# A nanobody against an HTH dtxR-type domain

The surface this nanobody covers is mostly helical, with a short acidic loop at one edge, and mixes charged and polar side chains with aromatic and aliphatic ones. It belongs to an HTH dtxR-type domain-containing protein from the Terrabacteria group. Nothing here is measured: the structures are predicted, and every effect on binding reflects a model's assessment of the interface.

Target sequence: MQIHESAEDYLEKILMLREENGHVRSVEIANAMGYSKPSISIAMKHLRENGLVRMDTENFIYLTEEGEAIASRIYDRHQTLTQLFVKLGVPSDIAERDACKVEHDLSPESFAALKECSRRL

Starting nanobody: QVQLVESGGGSVQAGGSLRLSCAASGQASRKRVRGWFRQAPGKEREGVAALDTMTLSTYYADSVKGRFTVSLDNAKNTVYLQMNSLKPEDTALYYCAADSSKGALSLSPSDVAYWGQGTQVTVSA

Numbering is sequential along each chain and follows no antibody scheme. At the outset, the binder's CDR1 forms salt bridges to target E19 and E96, its CDR2 lies against the target from Y75 to E96, and its framework residue N74 hydrogen-bonds to target Q83. Each candidate is made from, and compared with, the best design so far, called the incumbent. Substitutions are always in the binder, and the residues they touch are the target's.

## K31R/D52N/M54I

K31 in CDR1 forms a salt bridge with target E19. In CDR2, D52 has no steady contact, while M54 packs against Y75, H78, Q79, T82 and E96. Predicted affinity decreases sharply, and the model finds no reliable pose. Isoleucine branches close to the backbone and may fit poorly where methionine extends, though the other substitutions could contribute.

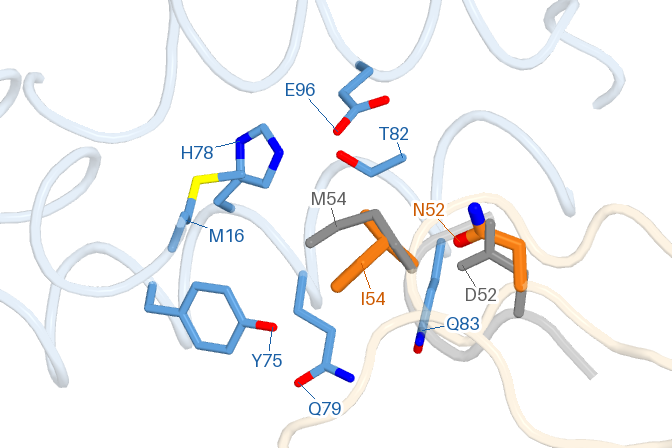
M54I and D52N near target Y75, H78 and Q79, with old side chains gray, new ones orange and target residues blue. Only one of the repeated predictions is pictured each time, with dashes for its possible hydrogen bonds; some don't hold up in repeat predictions, and the text doesn't count them.

## V33I/M54I/G103K

Neither V33 in CDR1 nor G103 in CDR3 touches the target consistently, whereas M54 rests against Y75 and its neighbors. The combination is computed to be unfavorable, with an uncertain binding mode. M54I, shared with the previous candidate, is the natural suspect.

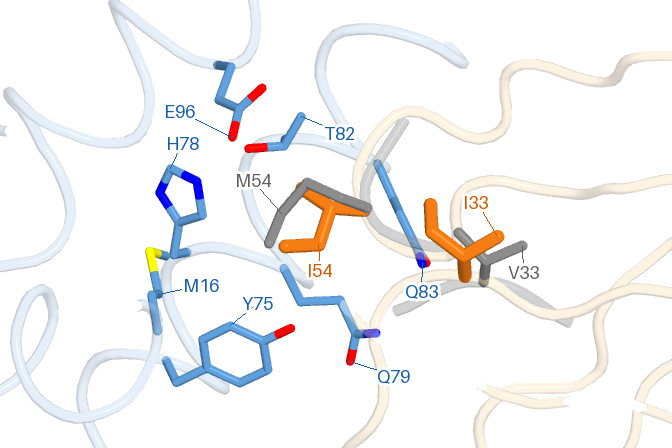
M54I and V33I with target M16, Y75, H78 and Q79.

## M54Y/L56R/S100W

Alongside M54, this candidate replaces L56, which packs on target Q83 and K87, and CDR3's S100, which grazes E19 and E20. Predicted affinity decreases steeply, and no convincing complex emerges. Arginine may be repelled by K87, and either new ring could crowd its surroundings.

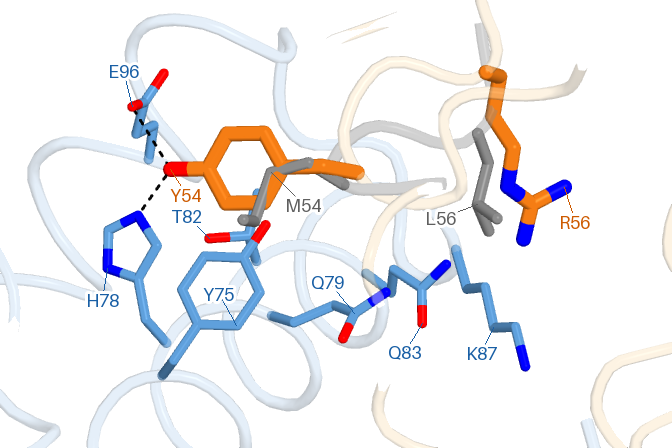
M54Y and L56R with target Y75, Q83 and K87.

## T53N/M54T

T53 hydrogen-bonds through its backbone to target Q79 and Q83, next to the packing of M54. The pair is computed to be strongly unfavorable and leaves the pose unresolved. Threonine probably covers too little of methionine's patch, and asparagine may shift the neighboring backbone.

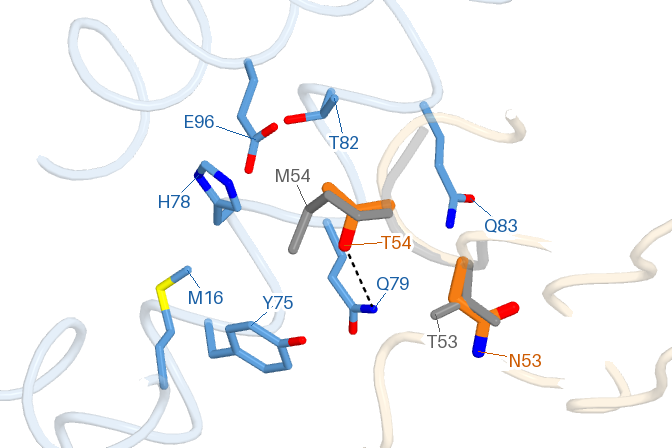
M54T and T53N with target Y75, Q79, T82 and Q83.

## R30L/R32I/T55S

R30 pairs with target E19 but also lies near the like-charged R18. R32 pairs with E96, and T55 packs on S92 and E96. A large decrease in predicted affinity follows, without a dependable pose. Aliphatic side chains cannot preserve either salt bridge, a plausible cost on this acidic surface.

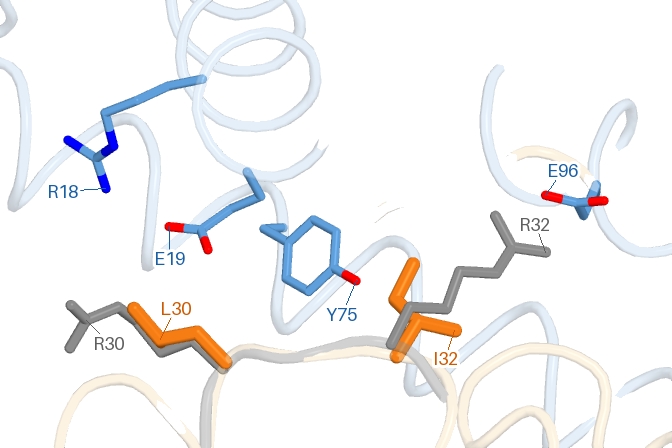
R30L and R32I overlaid near target R18, E19, Y75 and E96.

## K31V/M54F/S101G

These substitutions replace K31's salt bridge to target E19, the methionine beside Y75, and a CDR3 serine with no steady contact. Predicted affinity is essentially unchanged, so the starting design remains the incumbent.

V31 packs on E19, and G101 stays out of contact. F54 covers Y75, H78, Q79 and T82 and makes a backbone-to-backbone hydrogen bond with Q83. Elsewhere, binder R30 gains bonds to E68 and Y75 and binder Q27 meets E19, while T55 loses E96. The patch evidently accommodates a flat, nonpolar ring, and the K31 salt bridge looks dispensable.

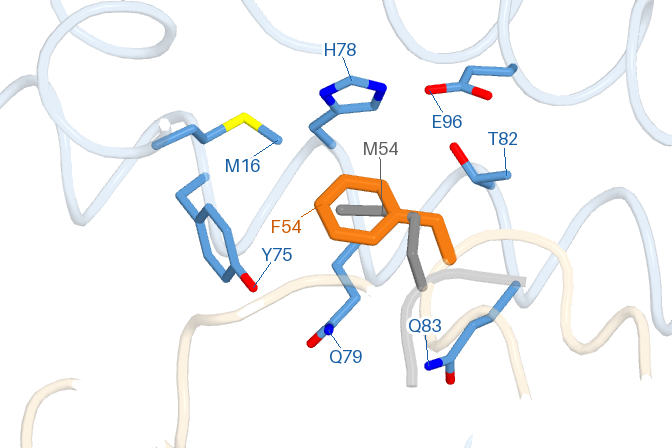
M54F with target Y75, H78, Q79 and T82.

## R30Y/M54W

R30 sits between an attraction to target E19 and a repulsion from R18, while M54 occupies the patch around H78. This pair is computed to be favorable and becomes the incumbent.

Y30 packs on L15, E19 and Y75, hydrogen-bonds to S72, and bonds through its backbone to Y75. W54 keeps methionine's partners and adds M16, a hydrogen bond to Y75 and a backbone-to-backbone bond with Q83. Binder T55 loses E96, and binder K102 approaches the like-charged K13. Broader packing and relief from R18 probably outweigh these costs, although neither substitution can be credited alone.

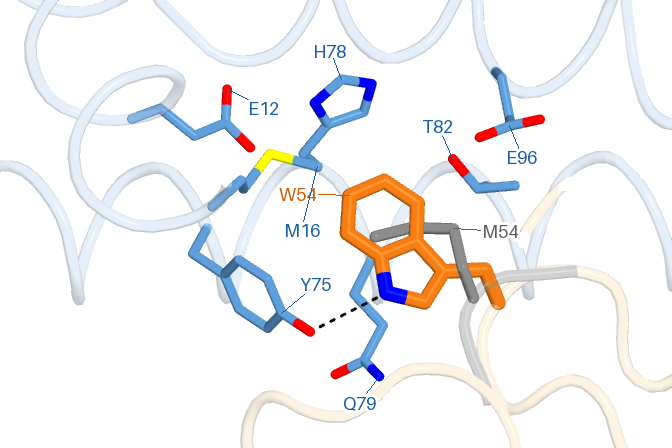
M54W with target M16, Y75, H78 and E96.

## K31A/S106T

In the new incumbent, K31 hydrogen-bonds to the backbone of target E19, and S106 in CDR3 has no regular partner. The computed effect is neutral, and the pair is not adopted. A31 only brushes E19 and Y75, while T106 remains out of contact. Again the lysine appears to contribute little.

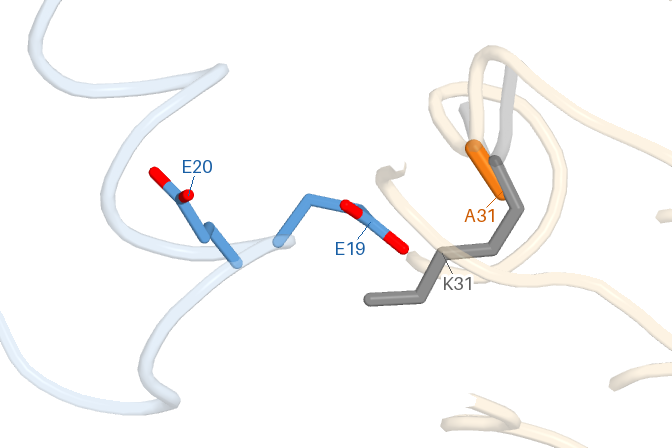
K31A with target E19 and E20.

## Y30M/R32I/T53I

Y30 lies against target L15, E19, S72 and Y75, R32 pairs with E96, and T53 hydrogen-bonds to Q79 and Q83. Predicted affinity decreases greatly, and the nanobody cannot be placed with confidence. Removing two hydroxyls and a charge probably leaves polar target groups without partners.

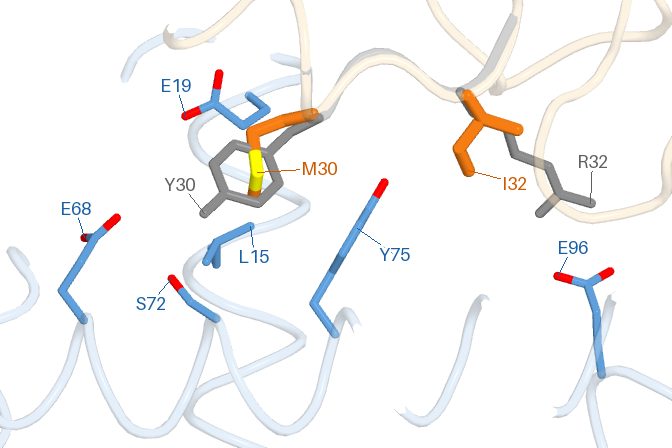
Y30M and R32I overlaid near target L15, S72, Y75 and E96.

## T53N/W54Y

T53 bonds to target Q79 and Q83, and W54 spans the patch from M16 to T82 and E96. Replacing both is computed to be highly unfavorable, with no settled pose. Tyrosine's hydroxyl may be awkward to bury here, but T53N also appeared in an earlier loss and could be responsible.

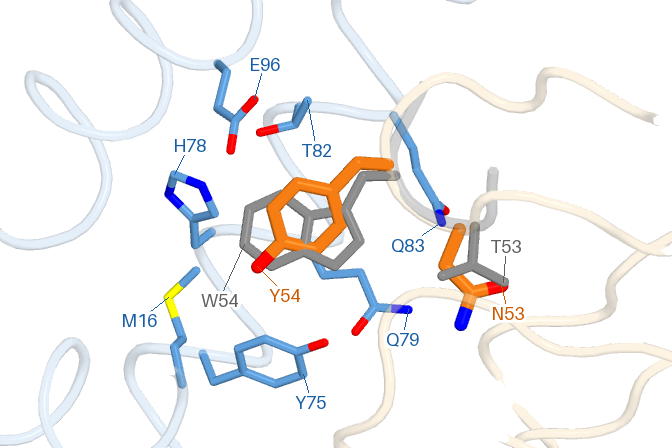
W54Y and T53N with target M16, Y75, Q79 and Q83.

## Y30L/R32K/W54Q

This candidate replaces the rings on either side of target Y75, along with the arginine paired with E96. Predicted affinity decreases markedly, and the complex is poorly defined. Lysine keeps the charge but may miss arginine's geometry, while leucine and glutamine offer less surface than the rings.

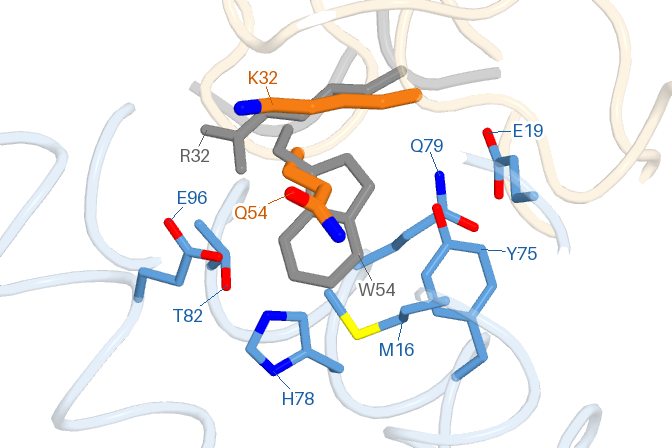
W54Q and R32K with target Y75, H78, Q79 and E96.

## Q27E/L56D/K102M

Q27 in CDR1 packs on target E19, L56 packs on Q83 and K87, and K102 lies near K13. The set is computed to be very unfavorable and yields no trustworthy pose. Any relief from K13 may be overwhelmed by placing glutamate beside E19 and losing leucine's nonpolar packing.

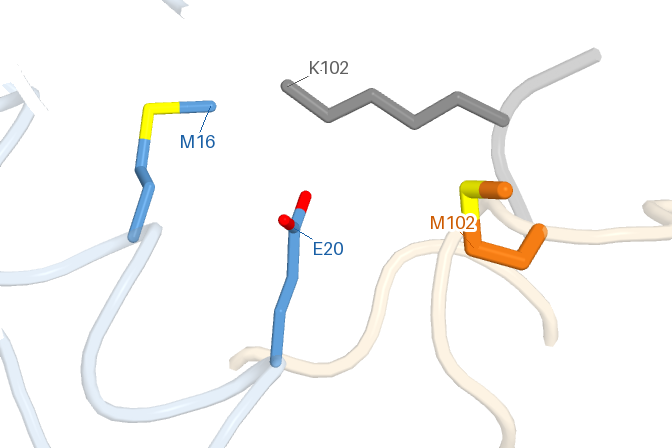
K102M overlaid near target M16 and E20.

## K31A/W54F/D99F

K31 bonds to the backbone of target E19, W54 fills the patch and hydrogen-bonds to Y75, and D99 in CDR3 has no steady contact. Predicted affinity increases greatly, and all three substitutions pass into the new incumbent.

F54 retains M16, Y75, H78, Q79, T82 and the backbone bond with Q83, giving up E96 and the hydrogen bond to Y75. A31 grazes Y75, and F99 has no steady partner. Binder Q27 now engages R18 and the backbone of L15, and binder Y114 bonds to the backbone of E20. Y30 leaves E19, and K102 is no longer near K13.

K31A was neutral in its earlier pairing, which points toward W54F, D99F or the combination. The smaller ring may seat better, or F99 may reshape CDR3; the contacts do not settle which.

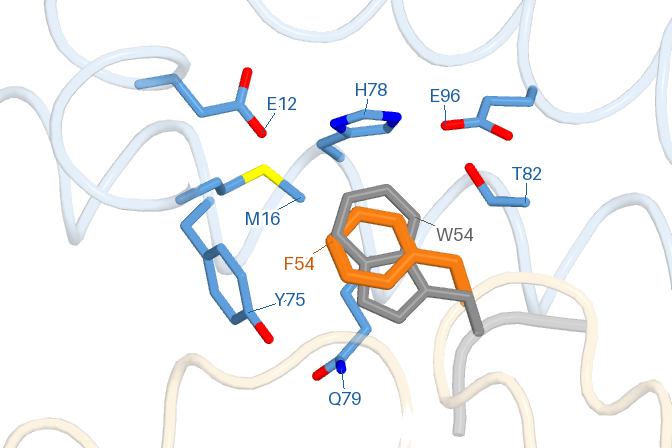
W54F with target M16, Y75, H78, Q79 and T82.

## F54Y/L56T

F54 packs around target H78, and L56 now rests on Q83. The result is a large decrease in predicted affinity, with no credible pose. Every candidate with Y54 has fared badly, consistent with a poorly accommodated hydroxyl, but the same is true of every polar replacement for L56.

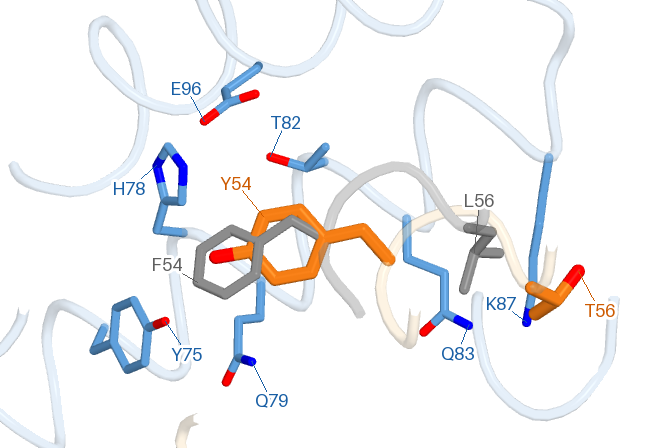
F54Y and L56T with target Y75, H78, Q83 and K87.

## Y30M/R32N

Y30 packs on target L15, S72 and Y75, while R32 packs on M16 and pairs with E96. The change is computed to be strongly unfavorable, and the binding mode is uncertain. Methionine lacks tyrosine's flat face, and asparagine lacks arginine's reach and charge; either loss could loosen CDR1.

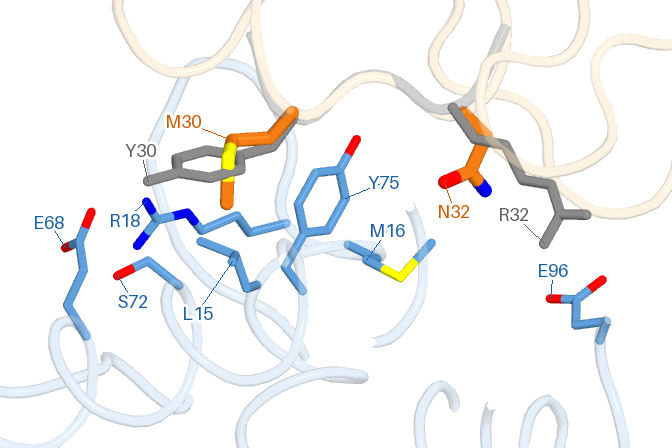
Y30M and R32N overlaid near target L15, M16, Y75 and E96.

## F54V/L56N/S57T

Within CDR2, F54 covers the patch around target H78, L56 touches Q83, and S57 barely reaches S92. Predicted affinity decreases by a wide margin, and no reliable complex forms in the model. Valine, like isoleucine and threonine, branches early and probably leaves the patch underfilled, while asparagine removes nonpolar surface.

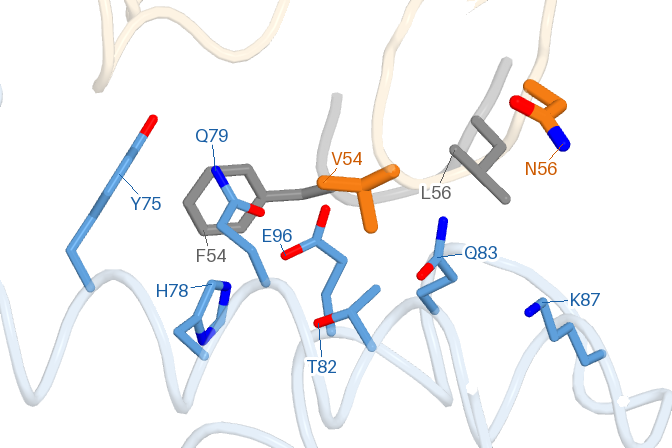
F54V and L56N with target Y75, H78, T82 and Q83.

## G103K/A104S

Neither G103 nor A104 in CDR3 makes steady contact with the target. Their replacement is computed to be favorable, and this candidate becomes the incumbent.

The new residues also stay out of contact, but binder S100 gains a hydrogen bond to E19, and binder S29 a backbone bond to Y75. The effect is presumably indirect, perhaps through a less flexible CDR3. G103K also appeared in an unfavorable candidate with V33I/M54I, so it does not help enough in every setting.

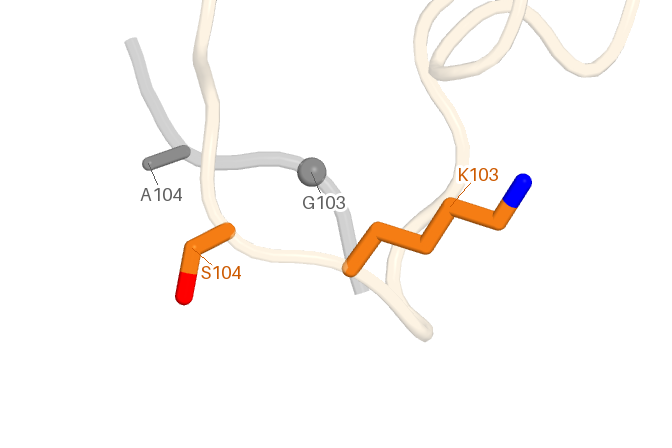
G103K and A104S in an overlay, with no target residue near enough to be drawn.

## The resulting design

This incumbent is the best design overall, carrying R30Y/K31A/M54F/D99F/G103K/A104S. Its interface is confidently modelled, and its predicted affinity is far above that of the start.

Final nanobody: QVQLVESGGGSVQAGGSLRLSCAASGQASYARVRGWFRQAPGKEREGVAALDTFTLSTYYADSVKGRFTVSLDNAKNTVYLQMNSLKPEDTALYYCAAFSSKKSLSLSPSDVAYWGQGTQVTVSA

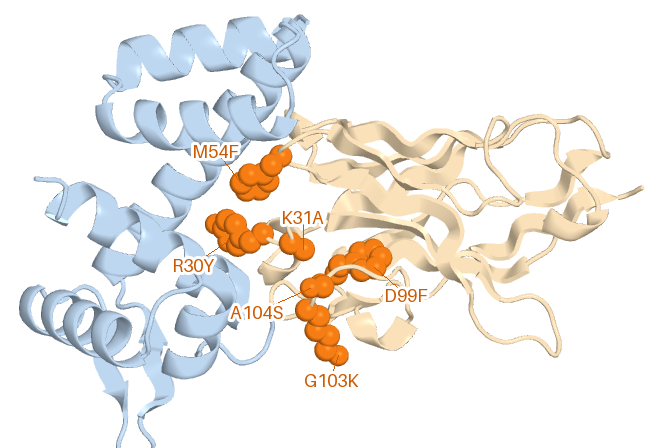
The whole final complex, with the target pale blue, the binder pale orange and the substituted side chains as orange spheres.

## What this target wants from a binder

The predictions favor aromatic packing around target Y75. Binder position 30 suits tyrosine, lying on L15, S72 and Y75. Position 54 suits a sizable hydrophobic side chain against M16, Y75, H78, Q79 and T82: phenylalanine appears in the best design, with tryptophan and methionine also accommodated.

Around these rings, the favored binder keeps R32 for the salt bridge to target E96, T53 and N74 for hydrogen bonds to Q79 and Q83, and nonpolar L56 against Q83 and K87. At the acidic edge, binder Q27, S100, S101 and Y114 engage the stretch from L15 to E20, and binder K102 pairs with E28. Position 31 needs no charge, and CDR3 residues outside the contact surface are worth varying.

The predictions disfavor candidates with β-branched residues, glutamine or tyrosine at 54, polar residues at 56, or replacements for Y30, R32 or T53. A negative charge at 27, beside target E19, is also suspect. All of these substitutions came in combination with others, so the case against any single one remains an inference.